# Editing a nanobody against a Nostocales bZIP transcription factor

The target is a protein from Nostocales annotated as a bZIP transcription factor, and the sequence used here may be just one domain of it. The binding site is a mostly helical surface that mixes hydrophobic side chains with polar and charged ones.

Target sequence: MAHLAAIQTRNDRLQRKQQKLALVRRLYSMGFELSYVLNLLAFIDWMLTLPLDLETEFKREVEQLEAEQRMQYVTSFERSGIRLGVLEGIGTSLDIKFGSDGLSLLPEISQIEDIEQLRKILALIKTVSTVSELRQIYRITTTD

Starting nanobody (VHH): EVQLVESGGGLVQAGGSLRLSCVASGIPLSNRFLAWYRQPPGNERDWVATIRRSSITYADSVKGRFTVSRDNAKNTLYLQMNSLEPEDTATYYCWDLKYQIWGQGTLVTVSS

The two are predicted to dock like this:
Amino acid sequence: MAHLAAIQTRNDRLQRKQQKLALVRRLYSMGFELSYVLNLLAFIDWMLTLPLDLETEFKREVEQLEAEQRMQYVTSFERSGIRLGVLEGIGTSLDIKFGSDGLSLLPEISQIEDIEQLRKILALIKTVSTVSELRQIYRITTTD
Amino acid sequence: EVQLVESGGGLVQAGGSLRLSCVASGIPLSNRFLAWYRQPPGNERDWVATIRRSSITYADSVKGRFTVSRDNAKNTLYLQMNSLEPEDTATYYCWDLKYQIWGQGTLVTVSS
């Protein structure tokens, strides 16, 4: 009787942890801003209390999930900002080195989505001698 | 939904003036990298001027003759073109770096 009741109580607490984790996982998948996500996590934590041993395990699982989702969440937002910053740097560098002929390329270069290719273009501006040389490099890389 | 619409083009004699407007909808113009480009008949688009925050730069061919300004309340970018030359004949476009969008263009013809 006591052994069976103890097993039932543990299973109920495990189910509560699983429900809490499912809510957290769903929250992270909805694409909200990170600060908003953190506020909702505090609310979920307030609503669904767990025993100390399961709370410790839950926090570790959330930290791992948060790191994975935070990486995707922050990386997507940061990539947009980084890409824009690299493009503004390319625009400034083209202006300094090639003037109007360089800046006439900026709309075409701005269509490149790969940040690493944009960083390579930014570095190459220092070394290429002509606008045509630069254009050949990024057009070949873009099409392939 | 996000649009840039140019207006103010037309036919003008050499030495004349025109003011082009670029009205933005769906995006604010403040603190953005915005530019004027022009495409002469049968040629590629050439850079004319850039405005970013409070910094304005001009192509050498238009310095002293063209002036860019921005009215944030009307969400409008302007290009004041003075002392127009036949070489300024082109379709003029505004362009936004962040969204990579062009307006439809407005034709400027400068007769000799």

Residues are numbered sequentially along each chain, not by an antibody scheme. Every structure and every effect on binding described here comes from computation, not from experiment.

In the starting model, the nanobody's CDR loops meet target Leu84, Leu87, Glu88, Leu106, Pro107 and Ser110. Its framework also takes part, with Tyr37, Trp47 and Trp102 lying along the target stretch from Ser100 to Pro107. This design is the first running best.

## L97Y

L97Y is expected to reduce affinity sharply. In the starting design, CDR3 Leu97 rests against target Leu84 and Leu87, but the mutant yields no reliable bound model. A rigid ring with a polar tip may fit poorly among these aliphatic side chains.

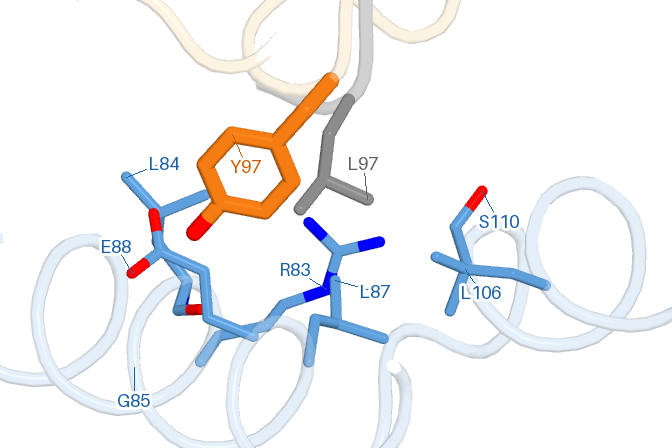
L97Y overlaid on the earlier pose near target Leu84, Leu87 and Glu88, with the old side chain gray, the new one orange and target residues blue. These views use one predicted model apiece and draw its polar contacts as dashes; the text counts only contacts that most of the models share.

## W95Q

W95Q is predicted to be severely damaging. The indole of CDR3 Trp95 spans target Leu106, Pro107 and Ser110, and with glutamine the complex cannot be modelled with confidence. A narrow, polar side chain probably cannot replace that broad packing surface.

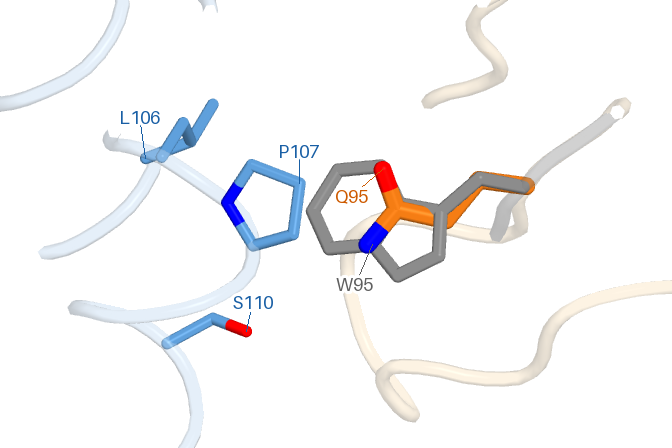
W95Q overlaid on the earlier pose, with target Leu106, Pro107 and Ser110.

## L97Q

L97Q underperforms in silico, though less severely than L97Y. Its binding position is also uncertain. Glutamine is closer to leucine in size, but its amide is presumably a poor partner for target Leu84 and Leu87.

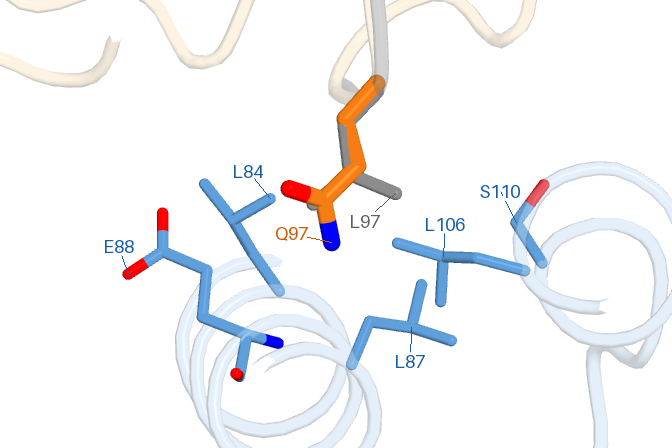
L97Q overlaid on the earlier pose, with target Leu84, Leu87 and Leu106.

## R52I/Q100Y

R52I/Q100Y is expected to reduce affinity greatly. CDR2 Arg52 forms a salt bridge with target Glu88, which isoleucine cannot do, while CDR3 Gln100 lies against target Ser110. No dependable complex emerges, and the loss cannot be assigned to either edit alone.

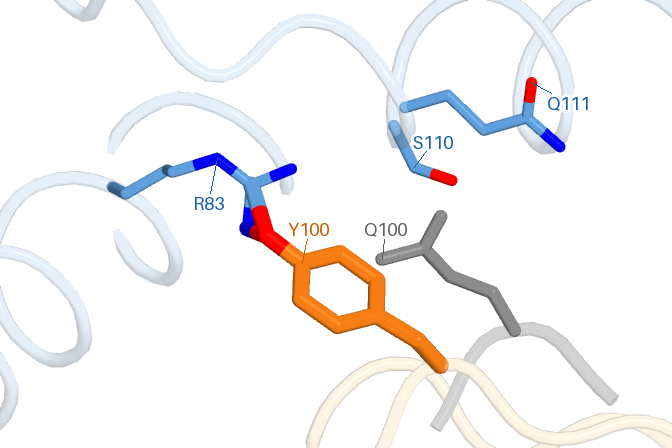
The Q100Y edit, with target Arg83, Ser110 and Gln111.

## F33V/K98I

F33V/K98I underperforms by a wide margin in silico. CDR1 Phe33 contacts target Leu106, and CDR3 Lys98 contacts target Leu84. Both replacements are shorter and β-branched, so they may fail to reach those leucines, but the model is too uncertain to show this or to separate the edits.

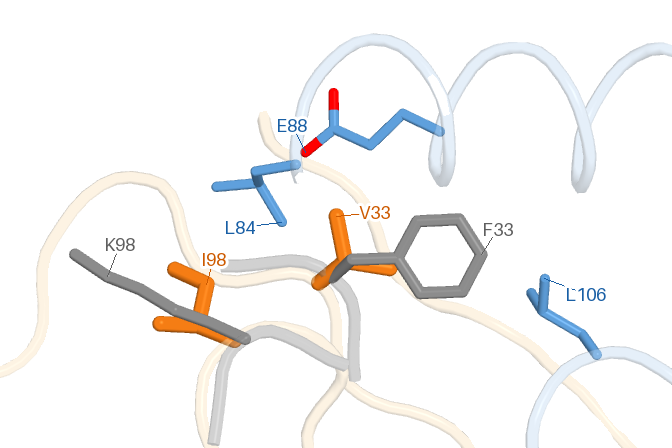
K98I and F33V overlaid on the earlier pose, with target Leu84, Glu88 and Leu106.

## F33L/L97K

For F33L/L97K, the predicted damage is large. The pair removes the aromatic ring next to target Leu106 and puts a charge where the binder met target Leu84 and Leu87. Either could explain why no convincing bound arrangement is found.

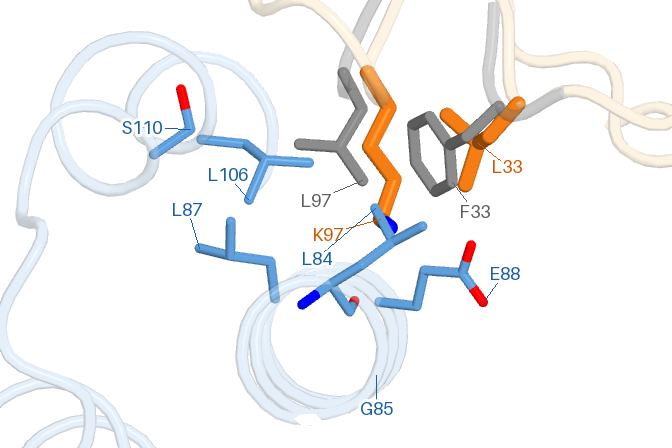
L97K and F33L overlaid on the earlier pose, with target Leu84, Leu87 and Leu106.

## F33W/L97E

F33W/L97E is predicted to be strongly damaging, and its placement on the target is unreliable. One edit enlarges the ring facing target Leu106. The other brings a carboxylate to target Leu84 and Leu87, close to the acidic Glu88. This mutant alone cannot distinguish their effects.

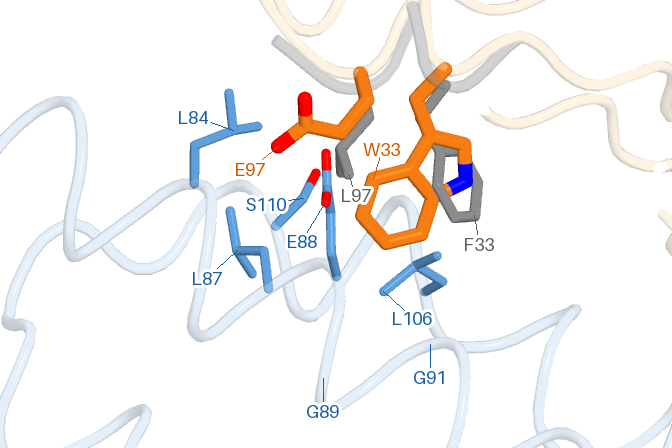
F33W and L97E overlaid on the earlier pose, with target Leu84, Leu87, Glu88 and Leu106.

## F33W

F33W on its own is expected to enhance affinity. Where phenylalanine contacted only target Leu106, tryptophan also covers Glu88 and Gly91. Glycine has no side chain, so it plausibly leaves room for the larger ring to lie against the helix. Elsewhere, binder Leu97 gains a contact with target Leu106, and binder Gln100 gains a hydrogen bond to target Arg83.

F33W is carried forward as the running best. The comparison also points to L97E as the harmful edit in the previous pair.

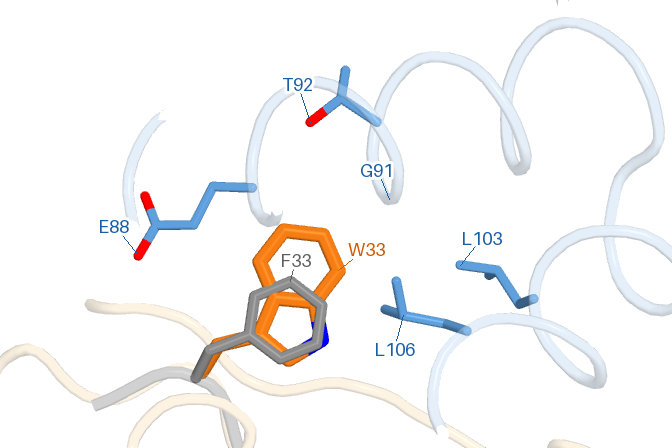
F33W, with target Glu88, Gly91 and Leu106.

## Y99S/Q100R

Y99S/Q100R outperforms the running best in silico. CDR3 position 99 makes no persistent target contact as either tyrosine or serine. At binder position 100, arginine gives up glutamine's hydrogen bond to target Arg83 and sits near that like charge. In exchange it keeps the Ser110 contact, hydrogen-bonds to the Ser110 backbone, lies against Gln111 and forms a salt bridge with Glu113 in a target loop.

These contacts suggest that arginine drives the gain, although an indirect effect of Y99S cannot be excluded. Both edits are kept, making the running best F33W/Y99S/Q100R.

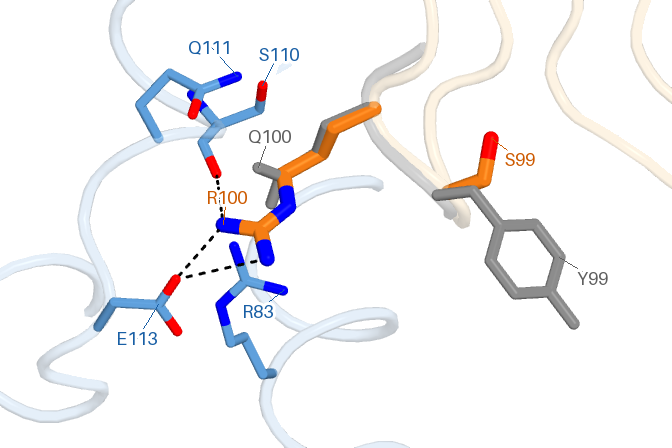
Q100R and Y99S, with target Arg83, Ser110, Gln111 and Glu113.

## R100E

R100E is expected to reduce affinity. Glutamate turns the like-charge pairing with target Arg83 into a salt bridge and still touches Ser110. However, it loses the backbone hydrogen bond, the Gln111 contact and the Glu113 salt bridge. That set of interactions appears to be worth more than matching the charge of Arg83.

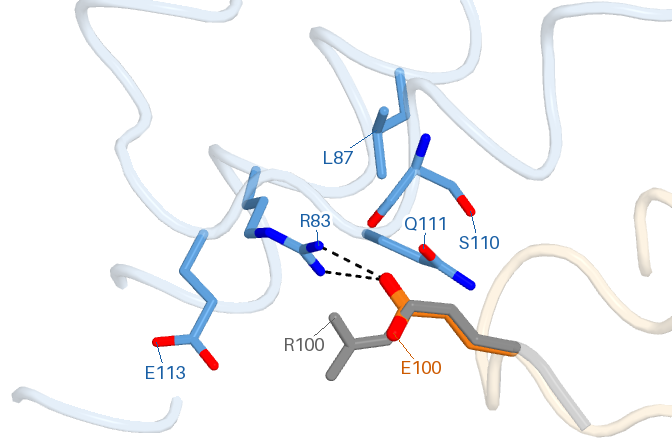
R100E, with target Arg83, Ser110, Gln111 and Glu113.

## A59E/W95M

A59E/W95M falls far below the running best in silico, with no trustworthy bound model. CDR2 Ala59 only grazes target Ser100, whereas binder Trp95 covers Leu106, Pro107 and Ser110. Methionine is hydrophobic but lacks a flat ring, which makes it the likelier cause, though the added charge at position 59 may contribute.

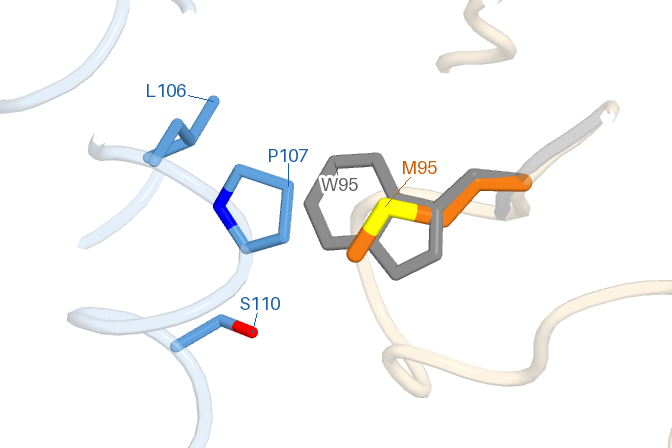
W95M overlaid on the earlier pose, with target Leu106, Pro107 and Ser110.

## W95N/R100T

A steep drop in affinity is expected for W95N/R100T. Asparagine is small and polar beside the indole that covered target Leu106 and Pro107, and threonine cannot reproduce arginine's salt bridge to target Glu113. The binding mode is unresolved, so the share of each edit is unknown.

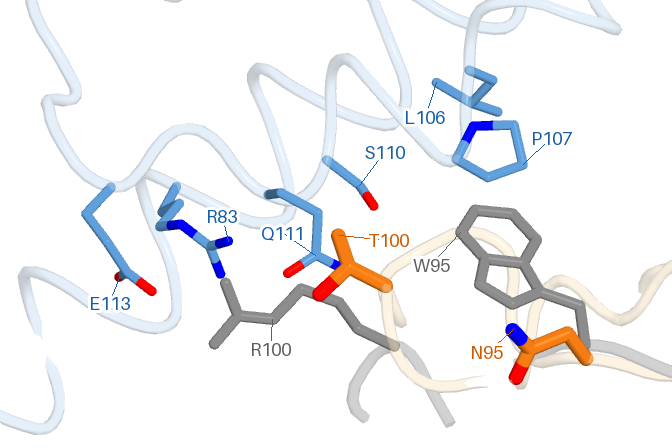
R100T and W95N overlaid on the earlier pose, with target Leu106, Pro107, Ser110 and Glu113.

## R100Y

R100Y is predicted to be damaging. Tyrosine merely brushes target Arg83, Ser110, Gln111 and Glu113, without arginine's hydrogen bond or salt bridge. Bulk alone does not seem to suit this polar edge of the site.

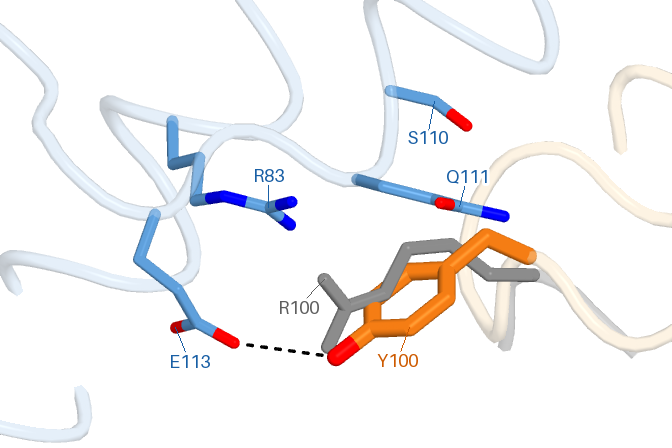
R100Y, with target Arg83, Ser110, Gln111 and Glu113.

## L97G/R100K

L97G/R100K underperforms badly in silico and gives no well-defined complex. In the running best, binder Leu97 contacts target Leu84, Leu87, Glu88 and Leu106, and glycine removes that side chain entirely. Lysine retains the positive charge at position 100, so glycine is the stronger suspect, but this mutant does not establish that lysine can replace arginine.

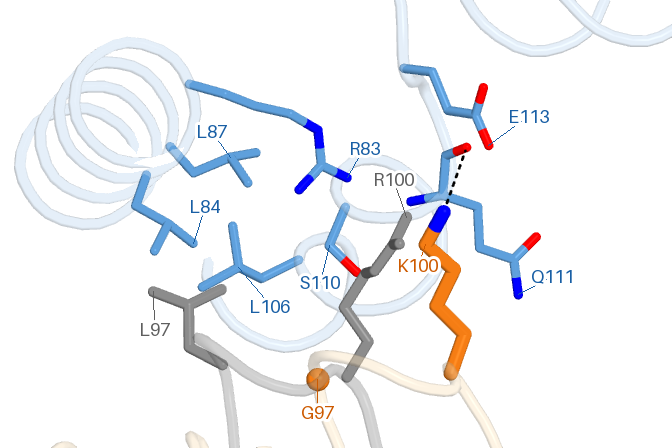
R100K and L97G, with target Leu84, Leu87, Leu106, Ser110 and Glu113.

## R52Y

R52Y is predicted to be tolerated, with essentially no change. Tyrosine replaces the salt bridge to target Glu88 with a hydrogen bond and packing against the same residue. A neutral hydrogen-bond donor apparently serves about as well as a positive charge here. The running best keeps Arg52.

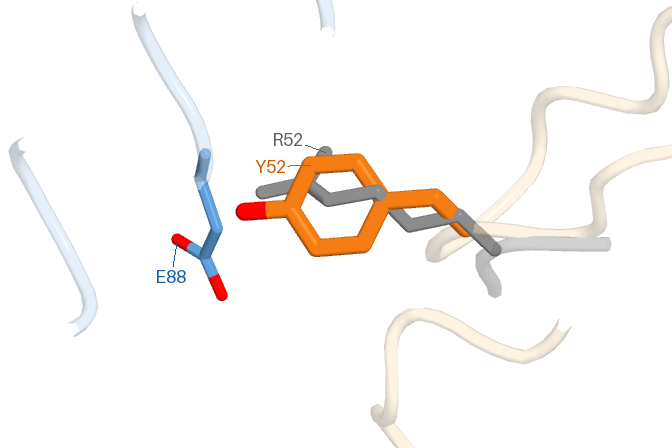
R52Y, with target Glu88.

## W95V

W95V is expected to reduce affinity drastically. Valine is nonpolar but probably far too small to span target Leu106, Pro107 and Ser110, and the mutant cannot be placed with confidence. Taken with W95Q, this suggests that the position needs a large surface as well as hydrophobicity.

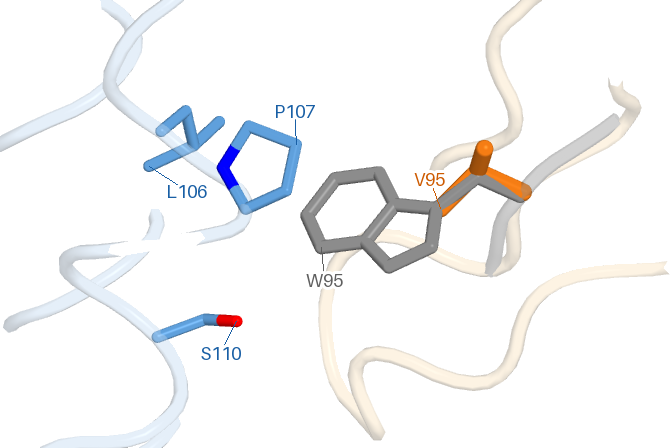
W95V overlaid on the earlier pose, with target Leu106, Pro107 and Ser110.

## L97I/R100P

L97I/R100P underperforms in silico. Isoleucine keeps target Leu87 and Glu88 but loses Leu84 and Leu106, which suggests that the position of the branch matters. Proline touches target Ser110, and a backbone hydrogen bond links it to Gln111, but the Glu113 salt bridge is gone. Both edits give up contacts, and their effects are not separated.

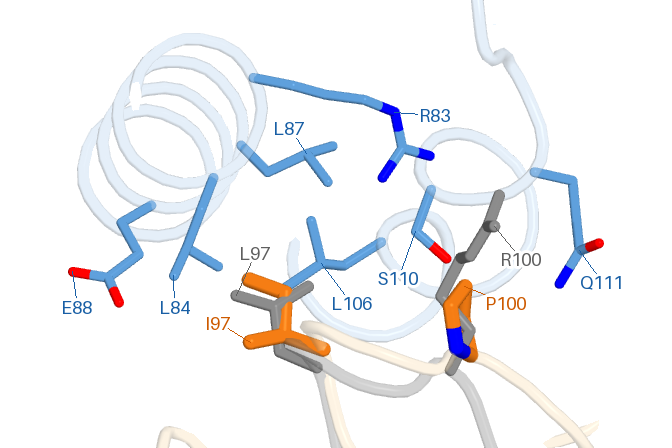
L97I and R100P, with target Leu84, Leu87, Leu106, Ser110 and Gln111.

## The final design

The overall best is F33W/Y99S/Q100R, which far outperforms the starting nanobody in silico. Its predicted interface is moderately confident and also includes a salt bridge between framework Glu44 and target Arg135.

Final sequence: EVQLVESGGGLVQAGGSLRLSCVASGIPLSNRWLAWYRQPPGNERDWVATIRRSSITYADSVKGRFTVSRDNAKNTLYLQMNSLEPEDTATYYCWDLKSRIWGQGTLVTVSS

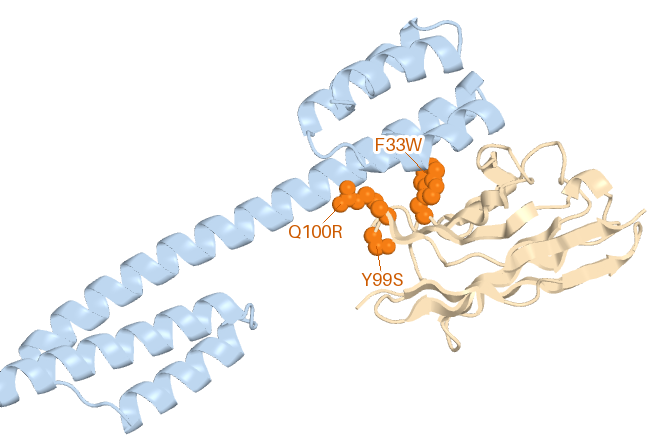
The whole final complex, with the target pale blue, the binder pale orange and the side chains that differ from the start as orange spheres.

## What this target wants from a binder

The predictions favor close hydrophobic packing around target Leu84, Leu87, Leu106 and Pro107. On the binder, that means tryptophan at 95, leucine at 97 and tryptophan at 33, where the larger ring also reaches target Glu88 and Gly91. Framework Tyr37, Trp47 and Trp102 extend the interface but are never edited, so their importance is untested. Binder Lys98 contacts target Leu84 and is changed only within a pair.

At the polar edges, the models favor arginine at binder position 100, reaching target Ser110, Gln111 and Glu113 despite the nearby Arg83. Position 52 accepts either arginine or tyrosine as a partner for target Glu88.

The predictions argue against smaller side chains at 95, against tyrosine, glutamine or glutamate at 97, and against exchanging Arg100 for glutamate or tyrosine. Smaller residues at 33 and removal of the hydrogen-bond donor at 52 also call for caution, although those edits are seen only in combination with others.